The starting design is a minibinder of 94 residues that has no well-defined placement on its target, an SseB protein N-terminal domain-containing protein from Variovorax. All structures and binding effects described here are computed, and none has been measured.

Target sequence: MDLNNSLELVLSHARCGSLTMEDLLREFADSELIVASRTKMVEHGSPFRPLLLSREQNMMMACFTDKCRIGDFASVAPHAIVMKGRDVLRALPLGMGLVINPGTTLDLELFPEGTCPAYVCL

Starting design: MKKKRKFKIKGFFFGGEPVIEIEVGKWKANIVIDDIEEVTEETIEKLPPPLKKASKKYRKAYKKALRKALKEMKKEKYKPIEVEGEVEEEYEEN

The predicted pose of the binder on its target:
């Protein structure tokens, strides 16, 4: 699989245990992520309707490191919103996890403990 | 080689908002439905099945089930609903 940016390289290392969660979140916060959405955020005050996924009773917001990672999810969330990773983390409701690149070989699931606001380095 | 393809559409309310649950691979996508009171054909068309290459038969069956689910959610507010669909397609294993 081709790695398309620096975040994907960091993800590949994190997946094999070569990086700490702090290192991953630092790179994530500074990277541009793609949030698949049902709506365009074309107006201030428009509802934010990101792709939400669940598995084994865990609700998670989905994001992607590149448009090519979206796959079949585009059929249910056709808009691609570019956001800084720190803004993705800020938009994440309390108690909700985050999944990066679901269904790919570069996927990574972050449970609510790993997305605690204390890890967002502003 | 013909097989029946089954799918489920679940509807429920989460945080007071109507939500449709759709399977995408091993994940379940949870889609908030805006304006459940005024569901239109445009609304249905914006919620295509989760497969890019879904057959014409599958897409038609899926939209029919989706329309039924949204109608039932509108009628039976705050009650979870489940609509099951089925379509016969030729099977090809990848």
């Amino acid at each position: 699989m081709d790695l398309n940016n620096s975040l994907e390289l960091v993800l590949s290392h994190a997946r094999c245990g070569s990086l700490t969660m702090e290192d991953l979140l630092r790179e994530f916060a500074d990277s541009e992520l793609i949030v698949a959405s049902r709506t365009k955020m074309v107006e201030h005050g428009s509802p934010f309707r990101p792709l939400l996924l669940s598995r084994e009773q865990n609700m998670m917001m989905a994001c992607f490191t590149d448009k090519c990672r979206i796959g079949d999810f585009a059929s249910v969330a056709p808009h691609a919103i570019v956001m800084k990773g720190r803004d993705v983390l800020r938009a994440l409701p309390l108690g909700m996890g985050l999944v990066i690149n679901p269904g790919t070989t570069l996927d990574l699931e972050l449970f609510p403990e790993g997305t605690c606001p204390a890890y967002v380095c502003l | 080689m013909k097989k029946k393809r089954k799918f489920k559409i679940k509807g429920f309310f989460f945080g007071g908002e109507p939500v449709i649950e759709i399977e995408v691979g091993k994940w379940k996508a949870n889609i908030v439905i805006d304006d459940i009171e005024e569901v239109t054909e445009e609304t249905i068309e914006k919620l295509p099945p989760p497969l890019k290459k879904a057959s014409k038969k599958y897409r038609k069956a899926y939209k029919k089930a989706l329309r039924k689910a949204l109608k039932e959610m509108k009628k039976e507010k705050y009650k979870p609903i489940e609509v099951e669909g089925e379509v016969e397609e030729e099977y090809e294993e990848n």

Each round applies one or two changes to the reference, the best design so far, and is judged against it.

In round 1, with W27K/D34W, predicted binding comes out weaker than for the reference. The binder trades an aromatic ring for a positive charge in its third strand, and an acid for a bulky ring in a loop. Neither design is placed reliably enough for contacts to explain the loss.

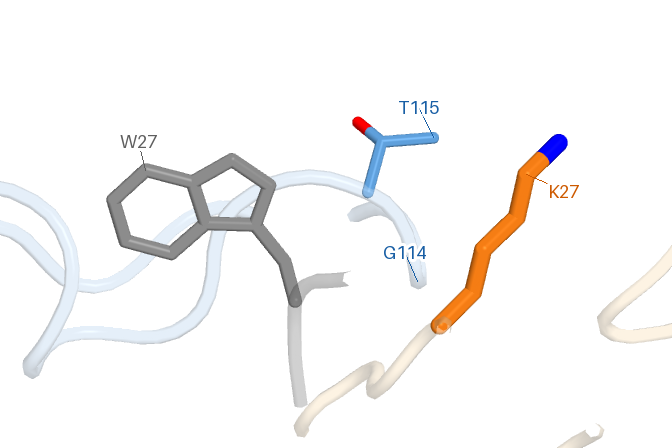
W27K is shown near target Gly114 and Thr115, with the old binder laid onto the new pose, the old side chain gray, the new one orange and target residues blue. Each close-up shows one of several predicted models, with close polar atoms joined by dashes; the discussion ignores those that don't recur across predictions.

Round 2 makes A29D/N30Y, and the computed call is worse. Both changes lie in the binder's third strand, where a methyl group gives way to an acidic side chain and an amide to a phenol. Aspartate generally suits strands poorly, which may contribute, but there is no dependable interface to examine.

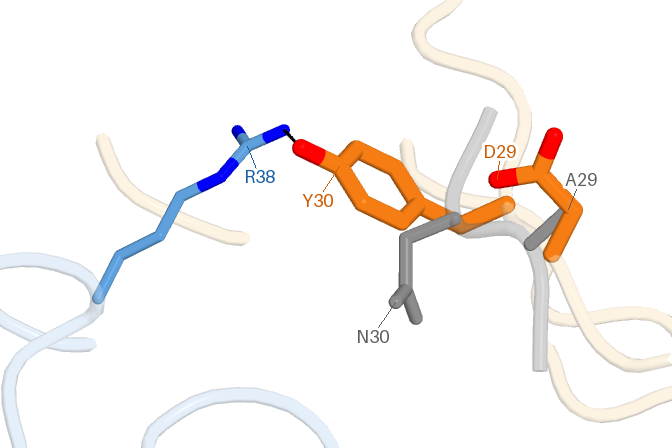
A29D/N30Y is shown near target Arg38, with the old binder laid onto the new pose.

Round 3 evaluates D34Y/L47D, and the predicted effect on binding is unfavorable. The binder loses an acid from the loop after its third strand and gains one in its first helix, in place of a hydrophobic leucine. Its position remains uncertain, so the cause is unclear.

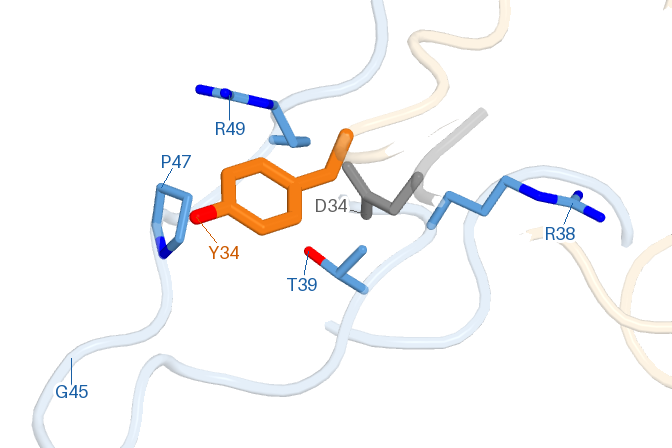
D34Y is shown with target Arg38, Thr39, Gly45, Pro47 and Arg49.

With L47F, in round 4, modelled binding is about equal to that of the reference. The binder's helical position stays hydrophobic, which may be why the larger ring is tolerated. No definite binding mode emerges, and the change is not kept.

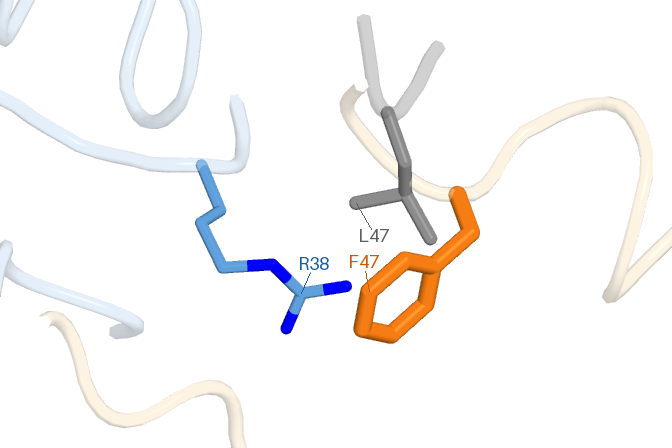
L47F is shown beside target Arg38.

For E17F, in round 5, the prediction is worse. An aromatic ring replaces a negative charge in the binder's second strand. Neither residue can be assigned a partner on the target, so contacts do not account for the result.

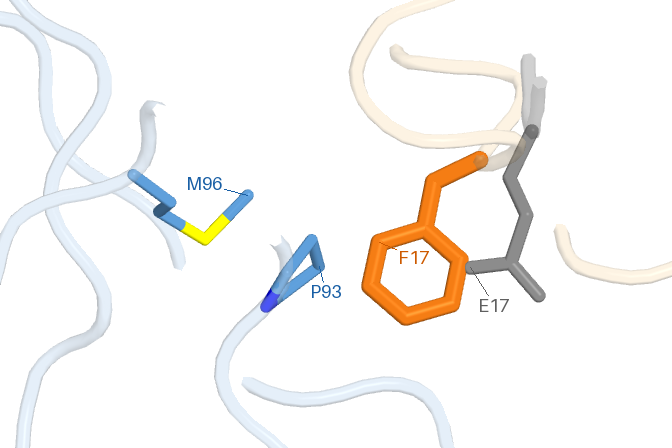
E17F is shown near target Pro93 and Met96, with the old binder laid onto the new pose.

Round 6 tests A29F, and the computed call is unfavorable. The binder's small third-strand alanine becomes a large ring. Crowding is conceivable, but cannot be established while the placement is unresolved. The starting design remains the reference.

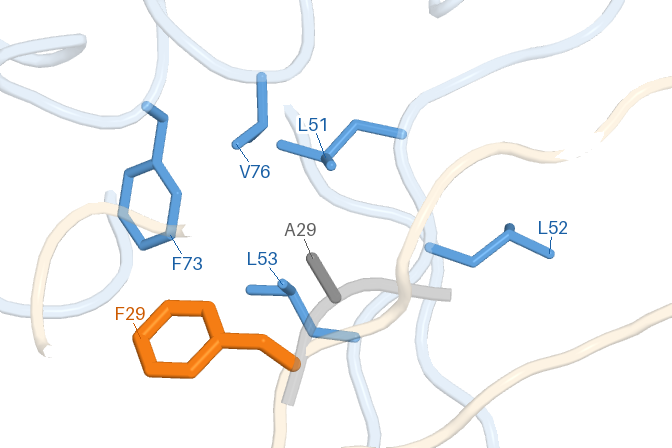
A29F is shown with target Leu51, Leu52, Leu53, Phe73 and Val76.

With V32F/P48V, in round 7, predicted binding comes out stronger than for the reference. The binder now adopts a definite position. Its Phe32, in the third strand, rests against target Arg49 and Leu52 and forms a backbone hydrogen bond to target Arg38, while its loop residue Val48 makes no lasting contact.

A phenyl ring is well suited to lie against a leucine and the long side chain of an arginine, so it plausibly helps seat the strand. Removing the proline could also help by freeing the loop, and the two effects cannot be separated. Both changes are carried forward.

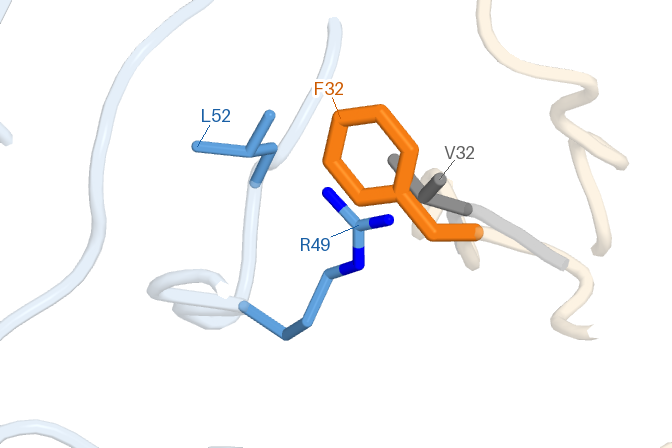
V32F is shown with target Arg49 and Leu52.

Round 8 makes A29L/F32N, and the prediction is far worse. In the reference, binder Ala29 only grazes target Leu51, Leu52 and Leu53, while binder Phe32 lies against Arg49 and Leu52. The variant loses its defined placement. A small polar asparagine probably cannot replace the ring's packing, and leucine may be too large for the alanine's space. Either could be responsible.

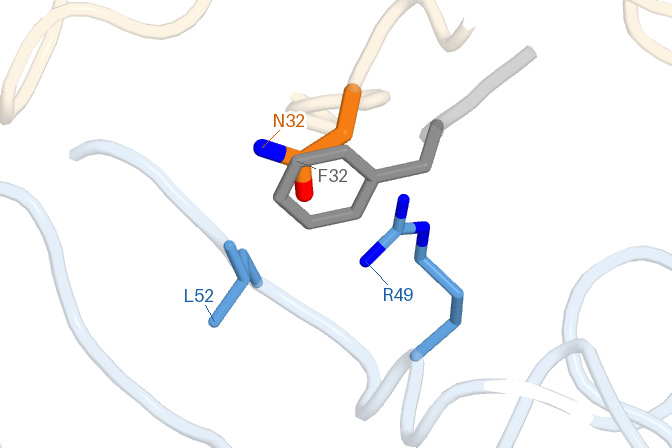
F32N is shown with target Arg49 and Leu52.

Round 9 evaluates K28I, and the predicted effect is strongly favorable. Binder residue 28, in the third strand, forms a main-chain hydrogen bond with the backbone of target Ser54 both before and after. The new contacts arise in the following loop, where binder Asp34 gains a hydrogen bond to target Thr39 and binder Asp35 a salt bridge with target Arg38.

Isoleucine branches at its beta carbon and favors an extended backbone, so it may steady the strand and thereby position the acidic loop. This is an inference, since the local contact does not change. Ile28 joins the reference.

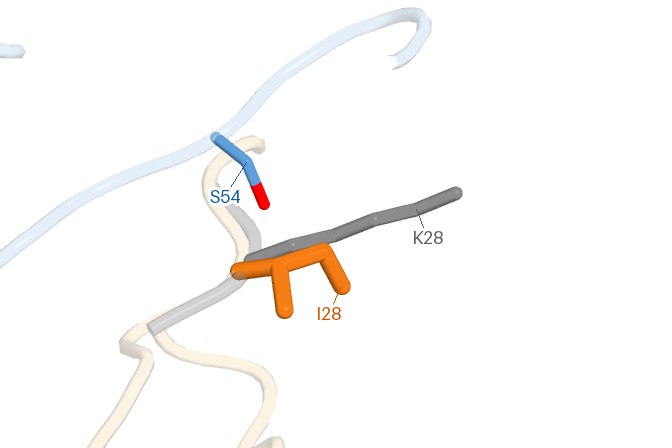
K28I is shown beside target Ser54.

With V24E/I28Y, in round 10, modelled binding is far weaker than for the reference. Beforehand, Val24 in the binder's second strand sits against target Asp72 and Phe73, and binder Ile28 pairs with target Ser54. Afterwards the binder cannot be placed with confidence. Glutamate would bring a negative charge beside an aspartate and a hydrophobic ring, a likely mismatch, although the tyrosine may share the blame.

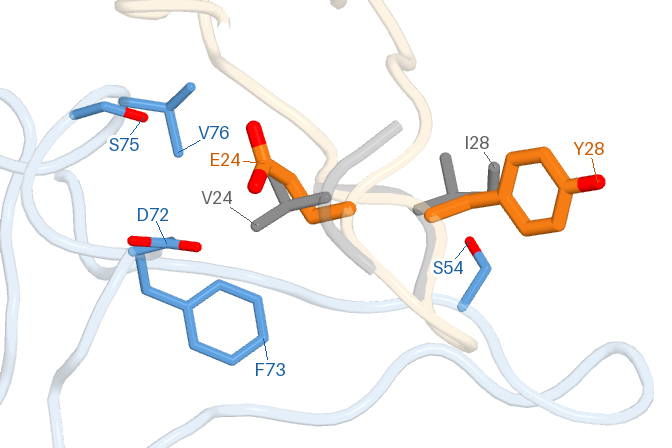
V24E/I28Y is shown with target Ser54, Asp72, Phe73, Ser75 and Val76.

For F32I/D34Y, in round 11, the computed call is far worse. In the reference, binder Phe32 touches target Arg49 and Leu52, and binder Asp34 forms salt bridges with target Arg38 and Arg49 and a hydrogen bond to Thr39. The variant has no settled position. Losing a flat ring and a negative charge together plausibly leaves the binder poorly matched to this basic patch, but neither loss is isolated.

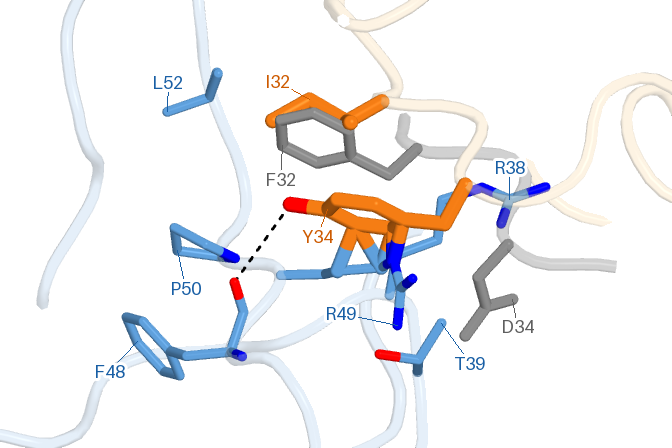
F32I/D34Y is shown with target Arg38, Thr39, Phe48, Arg49, Pro50 and Leu52.

Round 12 tests I28K/V39P, and the predicted effect is strongly unfavorable. Binder Ile28 had paired with target Ser54, whereas the binder's loop residue Val39 had no persistent partner, and the whole placement now becomes uncertain. Restoring lysine undoes the change from round 9, which could be enough to explain the loss in this sequence. Proline may additionally restrict the loop.

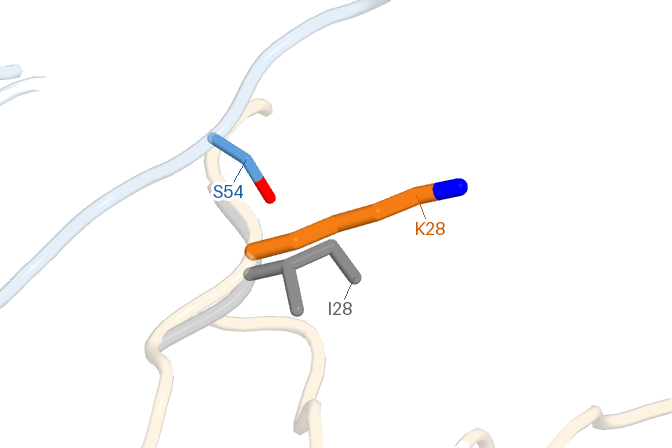
I28K is shown beside target Ser54.

With N30L/R59Q, in round 13, predicted binding comes out stronger than for the reference. Binder Leu30 keeps the main-chain hydrogen bond with target Leu52 and the contact with Met59, but gives up the asparagine's other hydrogen bonds, to Leu52 and Ser54, and its packing against Leu52. Binder residue 59, in the second helix, has no steady contact in either form.

Elsewhere, binder Val24 reaches target Val76, and binder Asp35 adds packing and a backbone hydrogen bond to target Arg38. Binder Ile31 and Phe32 lose their packing against target Arg38 and Leu52 respectively, and binder Asp34 its hydrogen bond to Thr39. Leucine may be the better neighbor for a nonpolar methionine, though the gain belongs to the pair of changes. Both are carried forward.

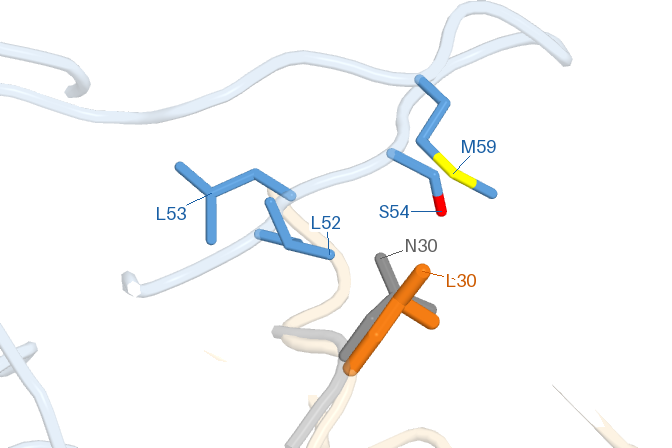
N30L is shown with target Leu52, Leu53, Ser54 and Met59.

Round 14 makes E17P/I31L, and the prediction is far worse. Binder Glu17 had formed a salt bridge with target Arg49, and binder Ile31 had rested on target Val76. Neither replacement holds a contact, and binder Asp35 also loses its hydrogen bonds to target Arg38 and Thr39. Proline removes both a charge and a backbone hydrogen-bond donor from the second strand, while leucine alters the branching in the third, so either might disturb the fit.

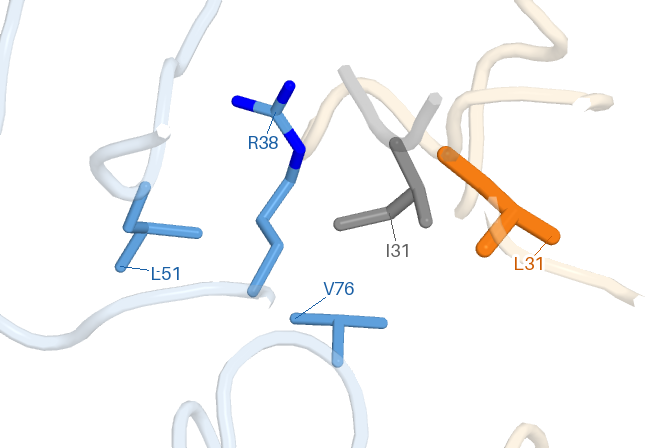
I31L is shown with target Arg38, Leu51 and Val76.

Round 15 evaluates D35H, and the computed effect on binding is strongly unfavorable. The binder's loop residue Asp35 lies against target Arg38 and Arg49, with a backbone hydrogen bond to the former, a salt bridge to the latter and a hydrogen bond to Thr39. Histidine maintains none of these. More distant contacts go too, including those of binder Phe14 with target Leu52 and binder Leu47 with target Ser75.

A new salt bridge from binder Asp34 to target Arg49 does not compensate. Because this change is made alone, it points directly to position 35, where a compact carboxylate appears to suit the two arginines much better than a largely neutral ring.

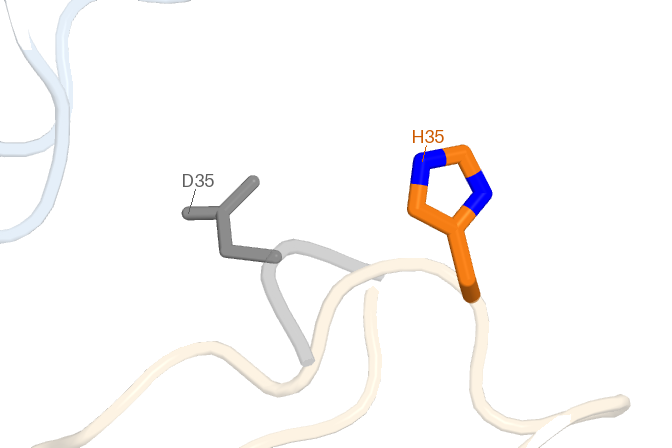
D35H is shown with the old binder laid onto the new pose and no target residue near enough to draw.

With P49I/G85V, in round 16, modelled binding is far weaker than for the reference. The binder's loop residue Pro49 touches target Asp72 and Ser75, whereas isoleucine retains only Ser75. Binder Ile22 and Val24 also part from target Val76, although some contacts form elsewhere. Binder residue 85, in the fourth strand, has no regular target partner before or after. The proline may shape the loop, or the fold may need the small glycine, and this round cannot distinguish the two.

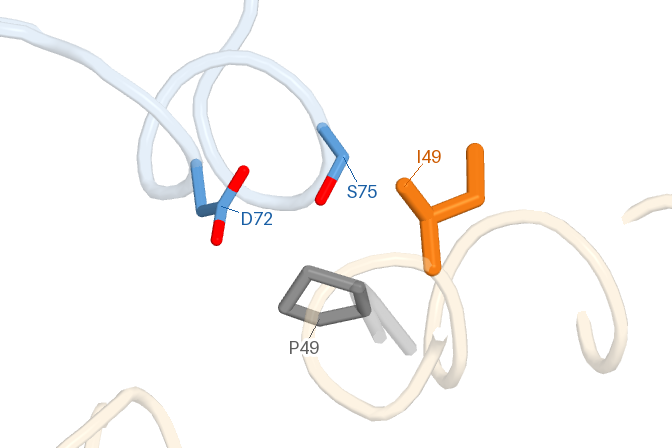
P49I is shown with target Asp72 and Ser75.

For I28K, in round 17, the computed call is no appreciable difference. The binder's main-chain hydrogen bond with target Ser54 persists with either side chain. Given the large effect in round 9, the value of isoleucine seems to depend on the surrounding sequence. Perhaps N30L/R59Q has made its support less necessary, although the contacts do not show why. The reference keeps Ile28.

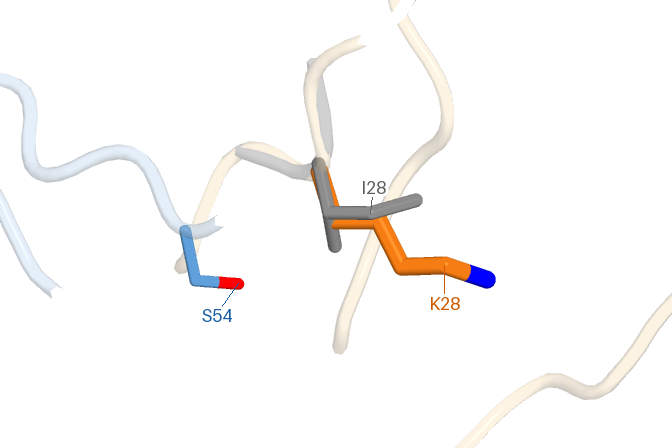
I28K is shown next to target Ser54.

Round 18 tests I28E/D35L, and the predicted effect is strongly unfavorable. Binder Glu28 preserves the backbone pairing with target Ser54. Binder Leu35 lies against target Thr39 and Arg49 but lacks the aspartate's salt bridge and hydrogen bonds, and binder Leu47 and Pro49 lose contacts with target Ser75 and Asp72 respectively. Together with round 15, this suggests that packing cannot replace the carboxylate, though a cost from Glu28 is not excluded.

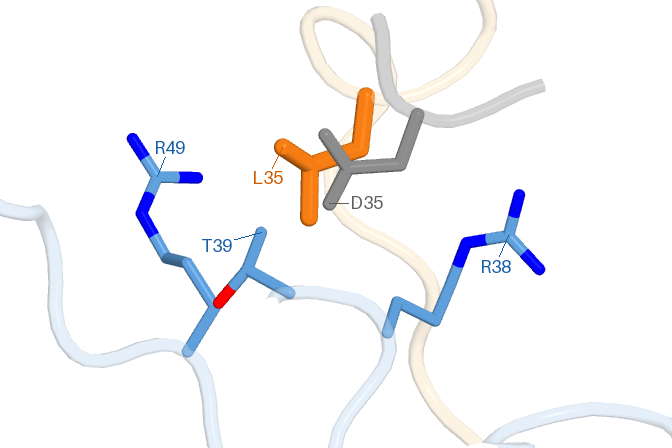
D35L is shown with target Arg38, Thr39 and Arg49.

The best design overall is the reference established in round 13, which carries K28I/N30L/V32F/P48V/R59Q. It is predicted to bind far better than the starting design, through a confidently modelled interface.

Final design: MKKKRKFKIKGFFFGGEPVIEIEVGKWIALIFIDDIEEVTEETIEKLVPPLKKASKKYQKAYKKALRKALKEMKKEKYKPIEVEGEVEEEYEEN

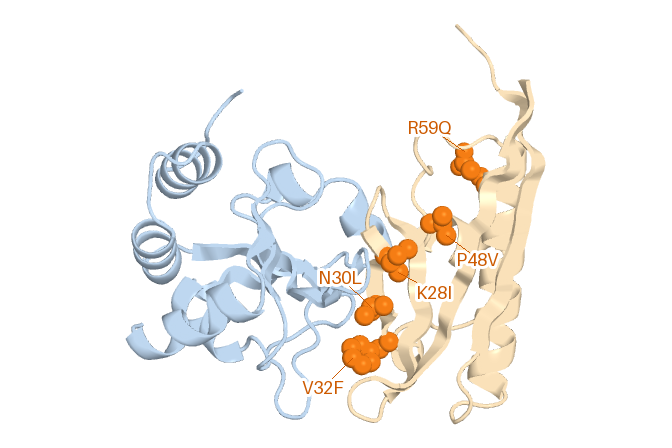
The whole final complex is shown with the target pale blue, the binder pale orange and the side chains that differ from the start as orange spheres.

Against this target, the predictions favor a binder strand that pairs with the target's backbone, here through binder residues 28 and 30 opposite target Ser54 and Leu52. Isoleucine is a sound choice at 28, although lysine does about as well in the final sequence. Nonpolar side chains surround this pairing. Binder Leu30 and Phe14 meet target Met59, binder Ile22, Val24 and Ile31 gather around target Val76, and binder Phe32 lies on target Arg49. Binder Trp27 fills a broad site that includes target Leu53, Met60, Phe73, Val99 and Pro102, which suggests a need for a large aromatic residue, though it is never changed alone.

At the target's basic loops, the predictions favor acidic side chains, most clearly binder Asp35 against Arg38, Thr39 and Arg49, with binder Glu17 supplying another salt bridge to Arg49. Binder Leu47, through a backbone hydrogen bond, and Pro49, through packing, engage the target helix bearing Asp72 and Ser75.

The firmest predicted liability is loss of the aspartate at binder position 35, and every design that enlarges binder Ala29 also fares worse. Paired changes argue more tentatively against a charge at binder position 24, loss of the ring at 32, proline at 17 and replacement of Pro49.